# Designing a minibinder against ComGF

How does a small protein grip a surface where greasy side chains lie among charges and exposed backbone? That was the problem posed by this site on the competence protein ComGF from Lactobacillales, where helix meets strands.

Target: MQQQLQRTKEKEWEVFLIQLEYELKDDYFVKVADNTLYLKSERGEEVLIQPYQTMVRKRKNGGHQPMLTDVASFTLRKEKEQIQLEVVFLNGYKRWGQWEIQTA

Starting 73-residue binder: MSKEEELKELLKDYPEDFNPNSGMSLALIEEMKEVASKYGLDDILEKIENAPNEEDPAEAYFKAFIELVDALQ

Structure prediction before any mutation:
Amino acid sequence: MQQQLQRTKEKEWEVFLIQLEYELKDDYFVKVADNTLYLKSERGEEVLIQPYQTMVRKRKNGGHQPMLTDVASFTLRKEKEQIQLEVVFLNGYKRWGQWEIQTA
Amino acid sequence: MSKEEELKELLKDYPEDFNPNSGMSLALIEEMKEVASKYGLDDILEKIENAPNEEDPAEAYFKAFIELVDALQ
């Protein structure tokens, strides 16, 4: 049971990485503030990747697209030309990553 | 189409906004149902079909999507 829940969160993480990579490639970086990644689409639309309740979600045009669920904490910071993040799920499972950002 | 190819197609379409009023989001939901049905994943199919009745339908669809991805491996 705990191994199945951890396996499910590992899968969420793998899918999240794929989706985050797409967003970072397709959108322009704006800033990191309040553990939220601010991006802008080619059409000038604001895109947020943000903590919301117990999840991480993408918000574009007032949308609500979960990217990770059962999240205890989502910590995001910018160091030079990188963003760095850590996710802790409610079951204590932790994941960390870093990505290079492309500024306009 | 193989399970691996089904998985790649699902992951390719997932980056789109998950908006029930968008044809793109509705298309992904229908694709999820088709794949779940094709592989006899009846419990996942039921979760997809019941998602609109949940407190947060987008979260319910997402969890069902993750279960579907996991089942296709």
């Amino acid at each position: 049971m705990q191994q199945q829940l951890q396996r499910t969160k590992e899968k969420e993480w793998e899918v999240f990485l794929i989706q985050l990579e797409y967003e970072l490639k397709d959108d322009y970086f704006v800033k990191v503030a309040d553990n939220t990644l601010y991006l802008k689409s080619e059409r000038g639309e604001e895109v947020l990747i943000q903590p919301y309740q117990t999840m991480v979600r993408k918000r574009k045009n007032g949308g609500h697209q979960p990217m990770l669920t059962d999240v205890a904490s989502f910590t995001l910071r910018k160091e030079k030309e990188q963003i760095q993040l850590e996710v802790v799920f409610l079951n204590g499972y932790k994941r960390w990553g870093q990505w290079e950002i492309q500024t306009a | 189409m193989s399970k691996e190819e089904e998985l790649k197609e699902l992951l390719k379409d997932y980056p789109e906004d998950f908006n029930p009023n968008s044809g793109m989001s509705l298309a992904l939901i229908e694709e999820m149902k088709e794949v779940a049905s094709k592989y006899g994943l009846d419990d996942i199919l039921e979760k997809i079909e019941n998602a609109p009745n949940e407190e947060d339908p987008a979260e319910a669809y997402f969890k069902a999507f993750i279960e579907l991805v996991d089942a296709l491996q």

Nothing here was measured: every structure and outcome was computed. Each variant was built on, and compared with, the best so far, called the working design.

## 1. F62I

Binder F62, in helix 4, lay against target E12, P66, M67, L68 and T69. Isoleucine was predicted to diminish binding sharply. No reliable pose emerged, perhaps because a shorter, branched side chain could not span this patch.

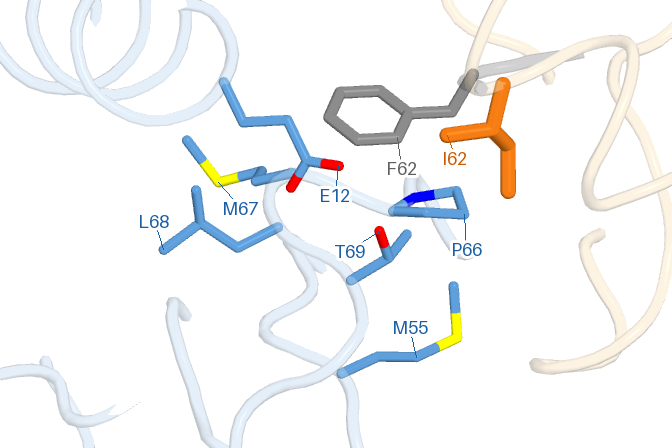
F62I by target E12 and P66–T69, with the old side chain gray, the new orange and target residues blue. Throughout, dashed lines are the polar contacts of just the one model drawn; the discussion ignores those that don't recur across predictions.

## 2. K12H+Y14F+A58R

In binder helix 1, K12 had no steady partner, while Y14 touched target V15 and Q19 and hydrogen-bonded to P66's backbone. Helix 4's A58 touched target P66. Predicted affinity fell steeply. H12, F14 and R58 reached target Y22, Q19/Q65 and H64 respectively, but the hydrogen bonds from binder 14 and D56 vanished, a plausible cost.

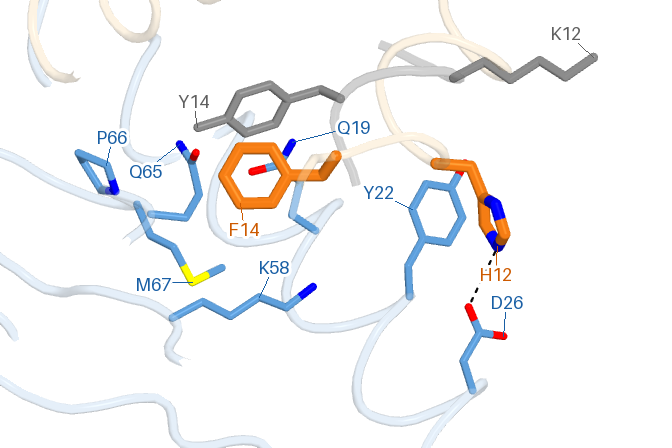
Y14F and K12H near target Q19, Y22, Q65 and P66.

## 3. K63R

Binder K63, in helix 4, touched target T69 and formed a salt bridge with target D70. With arginine, the modelled interaction got stronger, making this the working design. Both contacts persisted, despite a nearby like charge, target K9. Arginine's broad guanidinium group may pair better with the carboxylate.

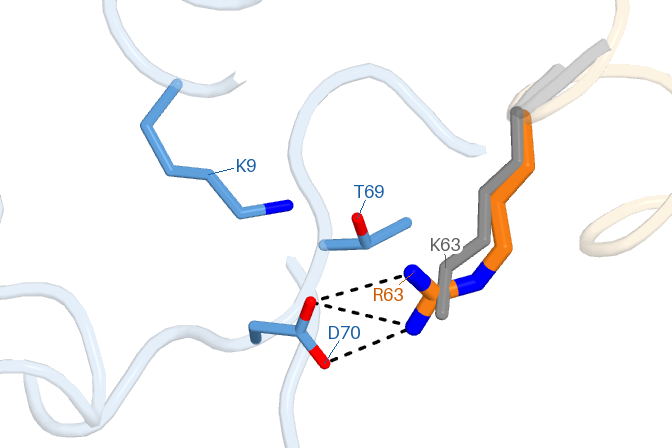
K63R with target K9, T69 and D70.

## 4. P15Q+D56E+E59D+F62W

Binder P15 grazed target Q65, loop residue D56 hydrogen-bonded to target H64, E59 touched target M55, and F62 covered the P66–T69 patch. This variant scored far below the working design. Its placement was uncertain; tryptophan may have been too bulky, though any of the substitutions could have been responsible.

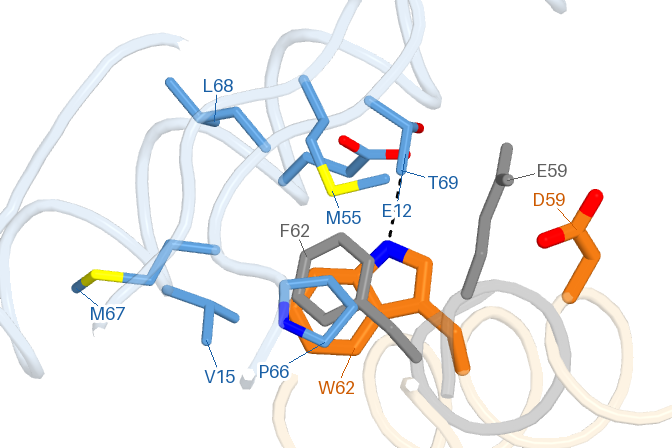
F62W and E59D near target E12, M55 and P66–T69.

## 5. L11F+E16A+A58L+E59P

Binder L11, A58 and E59 rested on target I18, P66 and M55 respectively, and E16 paired with target K60. The combination badly underperformed in silico. No dependable pose remained. Proline may have disturbed helix 4, or the larger side chains crowded the interface.

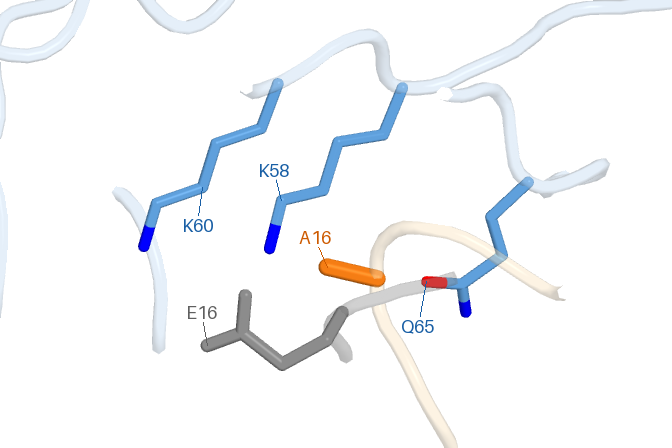
E16A near target K58, K60 and Q65.

## 6. L11I

Binder L11, in helix 1, leaned on target I18. Predicted affinity was essentially unchanged, so the working design stayed. Isoleucine added target V15 and a backbone hydrogen bond to Q19, a reminder that extra contacts need not improve a prediction.

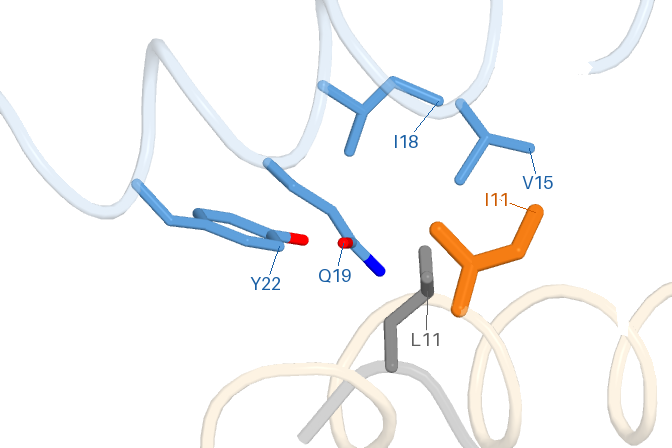
L11I with target V15, I18, Q19 and Y22.

## 7. L11I+P15G+Q73S

Binder L11 touched target I18, P15 brushed target Q65, and terminal Q73 hydrogen-bonded to target K11. Together, the substitutions were predicted to boost binding and were carried forward. I11 repeated its new contacts, S73 kept the hydrogen bond, and G15 lay close to target K58. Since L11I alone was neutral, the gain probably needed another substitution; glycine may have let the backbone settle.

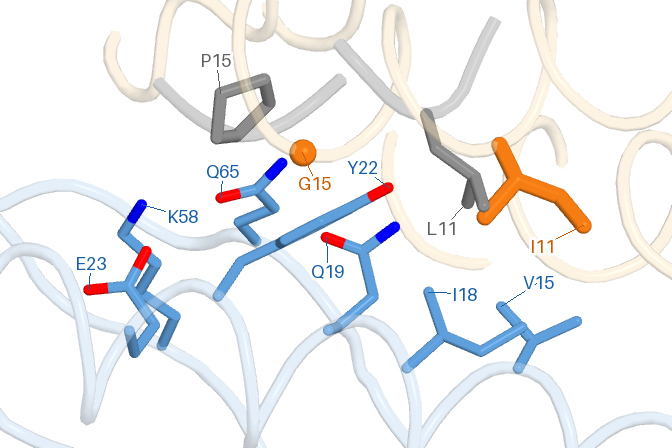
L11I and P15G near target V15, I18, Q19 and K58.

## 8. Y14F+F18T+F62N+S73E

Binder Y14 hydrogen-bonded to target Q65 and P66, loop residue F18 touched Q65, F62 covered its patch, and S73 bonded to target K11. The modelled interaction got much weaker. T18 and E73 found polar partners, but F14 lost its hydrogen bonds, and N62, though bonded to target E12, gave up M67–T69. That lost coverage may have outweighed the gains.

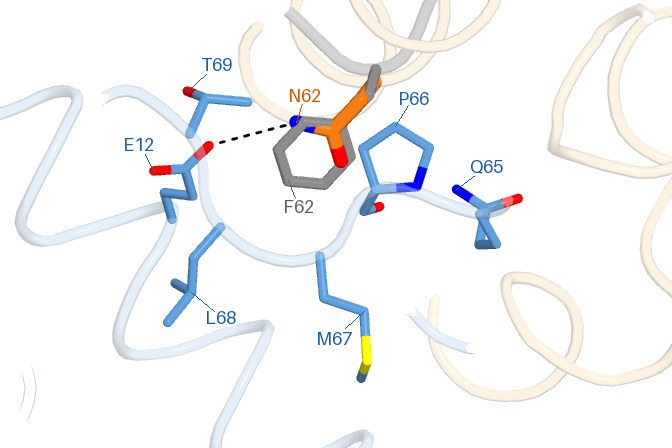
F62N with target E12 and Q65–T69.

## 9. F65N

Binder F65, in helix 4, only skimmed target V15. Asparagine scored below the working design. It made no lasting contact, and binder Y14 lost a bond to target Q65, suggesting that the ring had helped brace the binder.

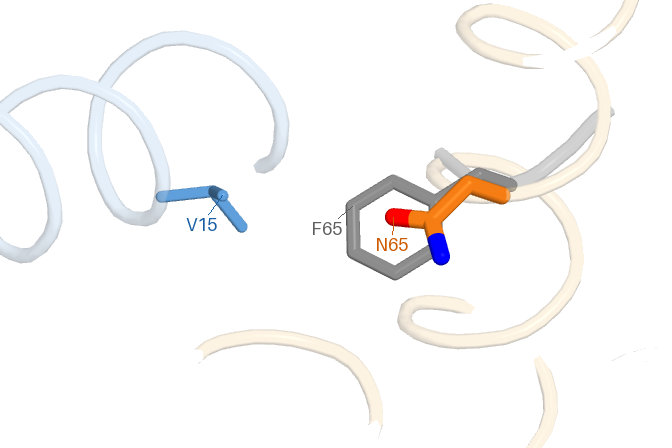
F65N beside target V15.

## 10. D17G+G23P+F62H+D70E

Binder D17 (loop) and G23 (helix 2) lacked steady partners, F62 covered its patch, and helix 4's D70 paired with target R7. Predicted affinity rose, and this became the working design.

H62 still lay on target P66 and M67 but also hydrogen-bonded to their backbone and to E12. The longer E70 kept target R7 and reached Q4 and K11. G17 made only glancing contact and P23 none, while binder E16 and F18 gained backbone bonds to target K58 and Q65. Better polar pairing was a plausible cause, but no substitution was isolated.

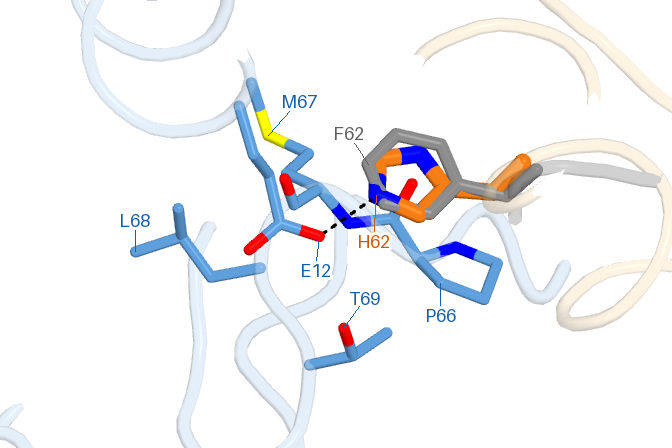
F62H with target E12 and P66–T69.

## 11. E16I+L26Q+L28F

Binder E16, in helix 1, made a backbone bond to target K58; L26 and L28, in helix 2, had no steady target contact. This set underperformed in silico. I16 merely grazed K58, and binder I11 lost its bond to target Q19, so helix 1 may have shifted.

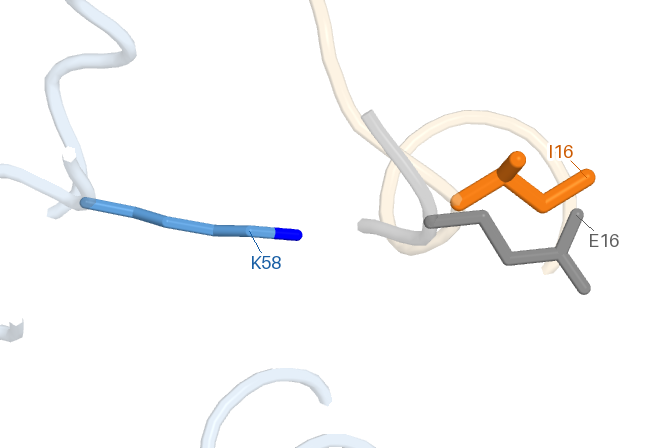
E16I beside target K58.

## 12. G15F+F18Y+N19F+R63K

Binder G15 and F18 made backbone bonds to target K58 and Q65, N19 had no partner, and R63 paired with target D70. The variant was predicted to diminish binding. F15 reached target I18, Q19 and Y22, apparently displacing binder I11. Y18 left Q65, F19 added little, and K63 lacked the salt bridge, so several losses could have contributed.

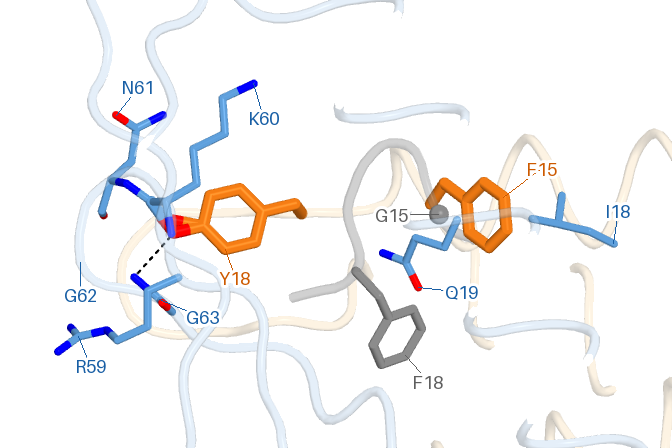
G15F and F18Y near target I18, Q19, K60 and G63.

## 13. E16K+R63H+S73Q

Binder E16, R63 and S73 engaged target K58, D70 and K11 respectively. Predicted affinity fell a long way. K16 and Q73 kept their hydrogen bonds, but the shorter, largely neutral H63 formed no salt bridge. That loss, or added positive charge near target K58, may have been to blame.

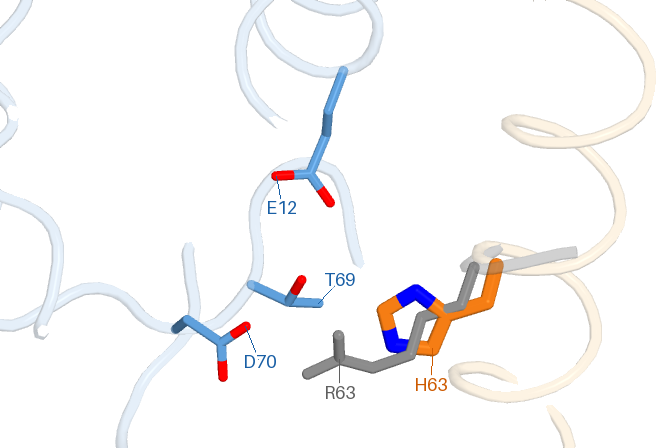
R63H with target E12, T69 and D70.

## 14. I11V+E16K+R63N+E70Y

Binder I11 nestled against target V15, I18 and Q19, E16 bonded to target K58, and R63 and E70 paired with target D70 and R7. The result scored far below the working design. V11, K16 and N63 hardly reached the target, and Y70 lay against target Q4, R7 and K11 without polar bonds. Losing both salt bridges was probably costly.

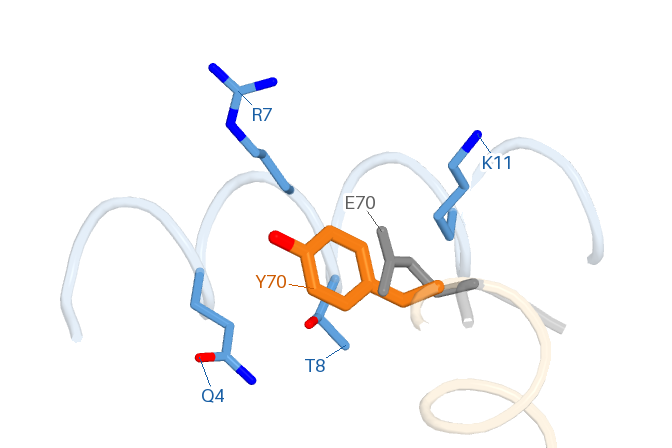
E70Y with target Q4, R7, T8 and K11.

## 15. L28F

Binder L28 sat in helix 2, away from the target. With phenylalanine, the modelled interaction got weaker. F28 made no contact either, yet binder I11, K12 and E16 lost interactions while Y14 gained some. The larger ring may have repositioned helix 1 indirectly.

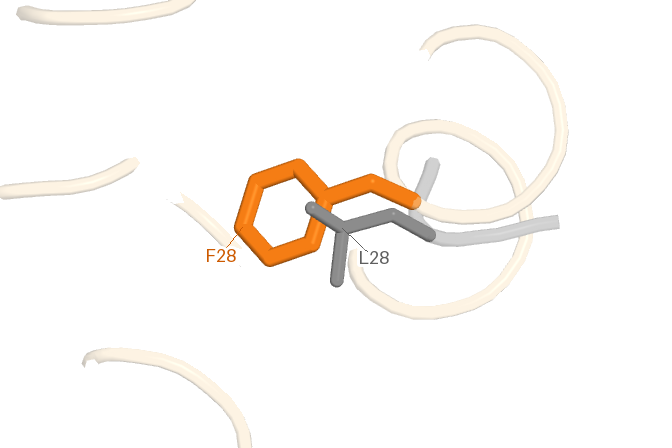
L28F, with no target residue close enough to draw.

## 16. E16I+M24N+H62F+E70D

Binder E16 bonded to target K58, M24 in helix 2 had no partner, H62 bonded to target E12, P66 and M67, and E70 spanned target Q4, R7 and K11. In silico, this variant underperformed by a wide margin. I16 kept its bond and N24 stayed clear, but F62 could only pack and binder D70 held only R7. The missing hydrogen bonds were a likely cause.

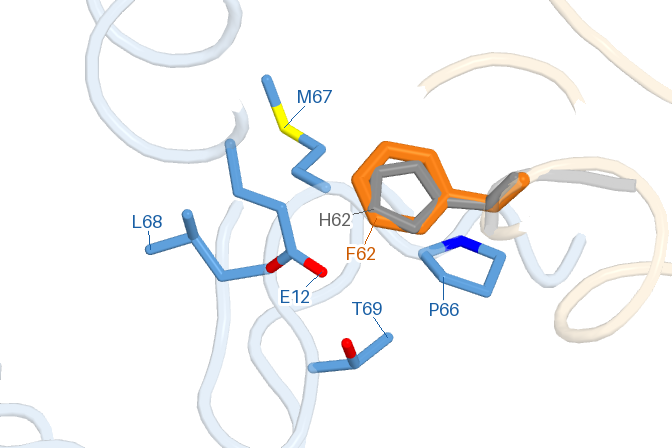
H62F with target E12 and P66–T69.

## 17. E16I+M24N+H62Y

Binder E16, M24 and H62 started from those same contacts. Predicted affinity fell. Y62 bonded to target E12 and M67 and covered L68 and T69, but lacked the P66 bond. The drop was milder than in variant 16, which could reflect the hydroxyl, the retained binder E70, or both.

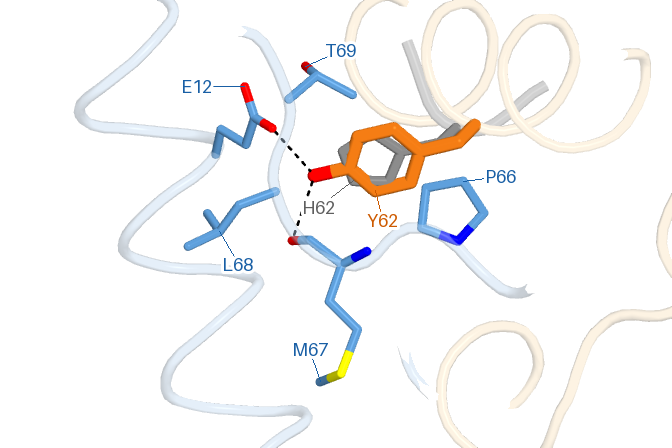
H62Y with target E12 and P66–T69.

## 18. E16I

Binder E16 held target K58 through a backbone bond. Isoleucine alone scored below the working design. That bond survived, but binder I11 lost its bond to target Q19 and F65 left target V15. Glutamate may have better suited the nearby target lysines, and this substitution could have contributed to the declines in variants 11, 16 and 17.

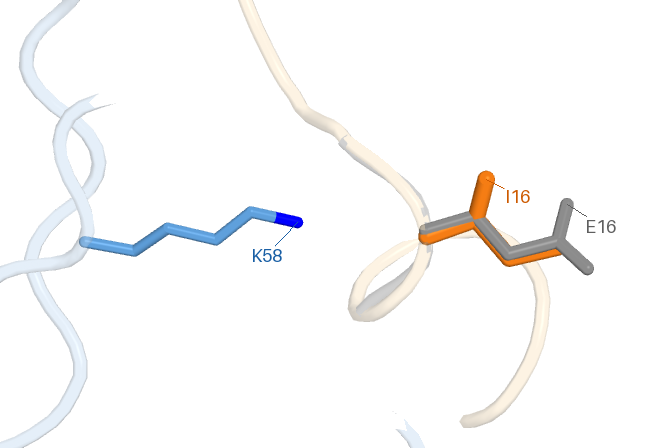
E16I next to target K58.

## What this target wants

Variant 10 was the best overall, carrying L11I+P15G+D17G+G23P+F62H+K63R+D70E+Q73S. It scored far above the starting design, with a confidently predicted interface.

Final binder: MSKEEELKELIKDYGEGFNPNSPMSLALIEEMKEVASKYGLDDILEKIENAPNEEDPAEAYHRAFIELVEALS

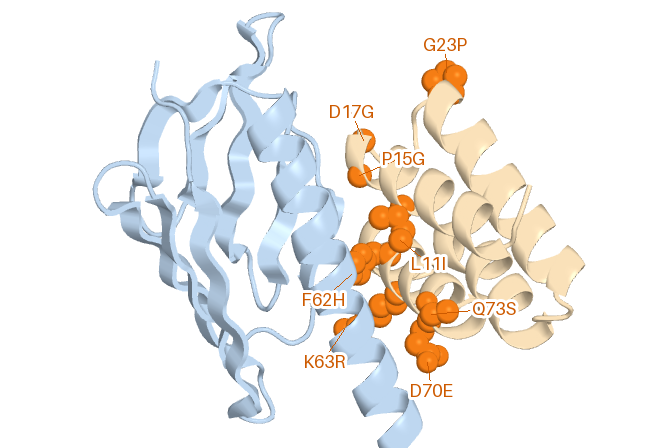
The final complex, with the target pale blue, the binder pale orange and changed side chains as orange spheres.

The predictions favored a helix 4 that combined packing with polar pairing. Binder 62 suited a modest ring able to hydrogen-bond to target E12 and the P66–M67 backbone, as histidine did. Arginine at 63 matched target D70, and glutamate at 70 reached target Q4, R7 and K11. Nonpolar binder residues 11, 65 and 66 gathered around target V15, while backbone bonds from binder 14–18 held target K58 and Q65, with glycine at 15 and glutamate at 16.

The predictions disfavored isoleucine at binder 16 or 62, asparagine at 65, phenylalanine at 28 despite its distance from the target, and combinations that gave up the salt bridges at 63 or 70.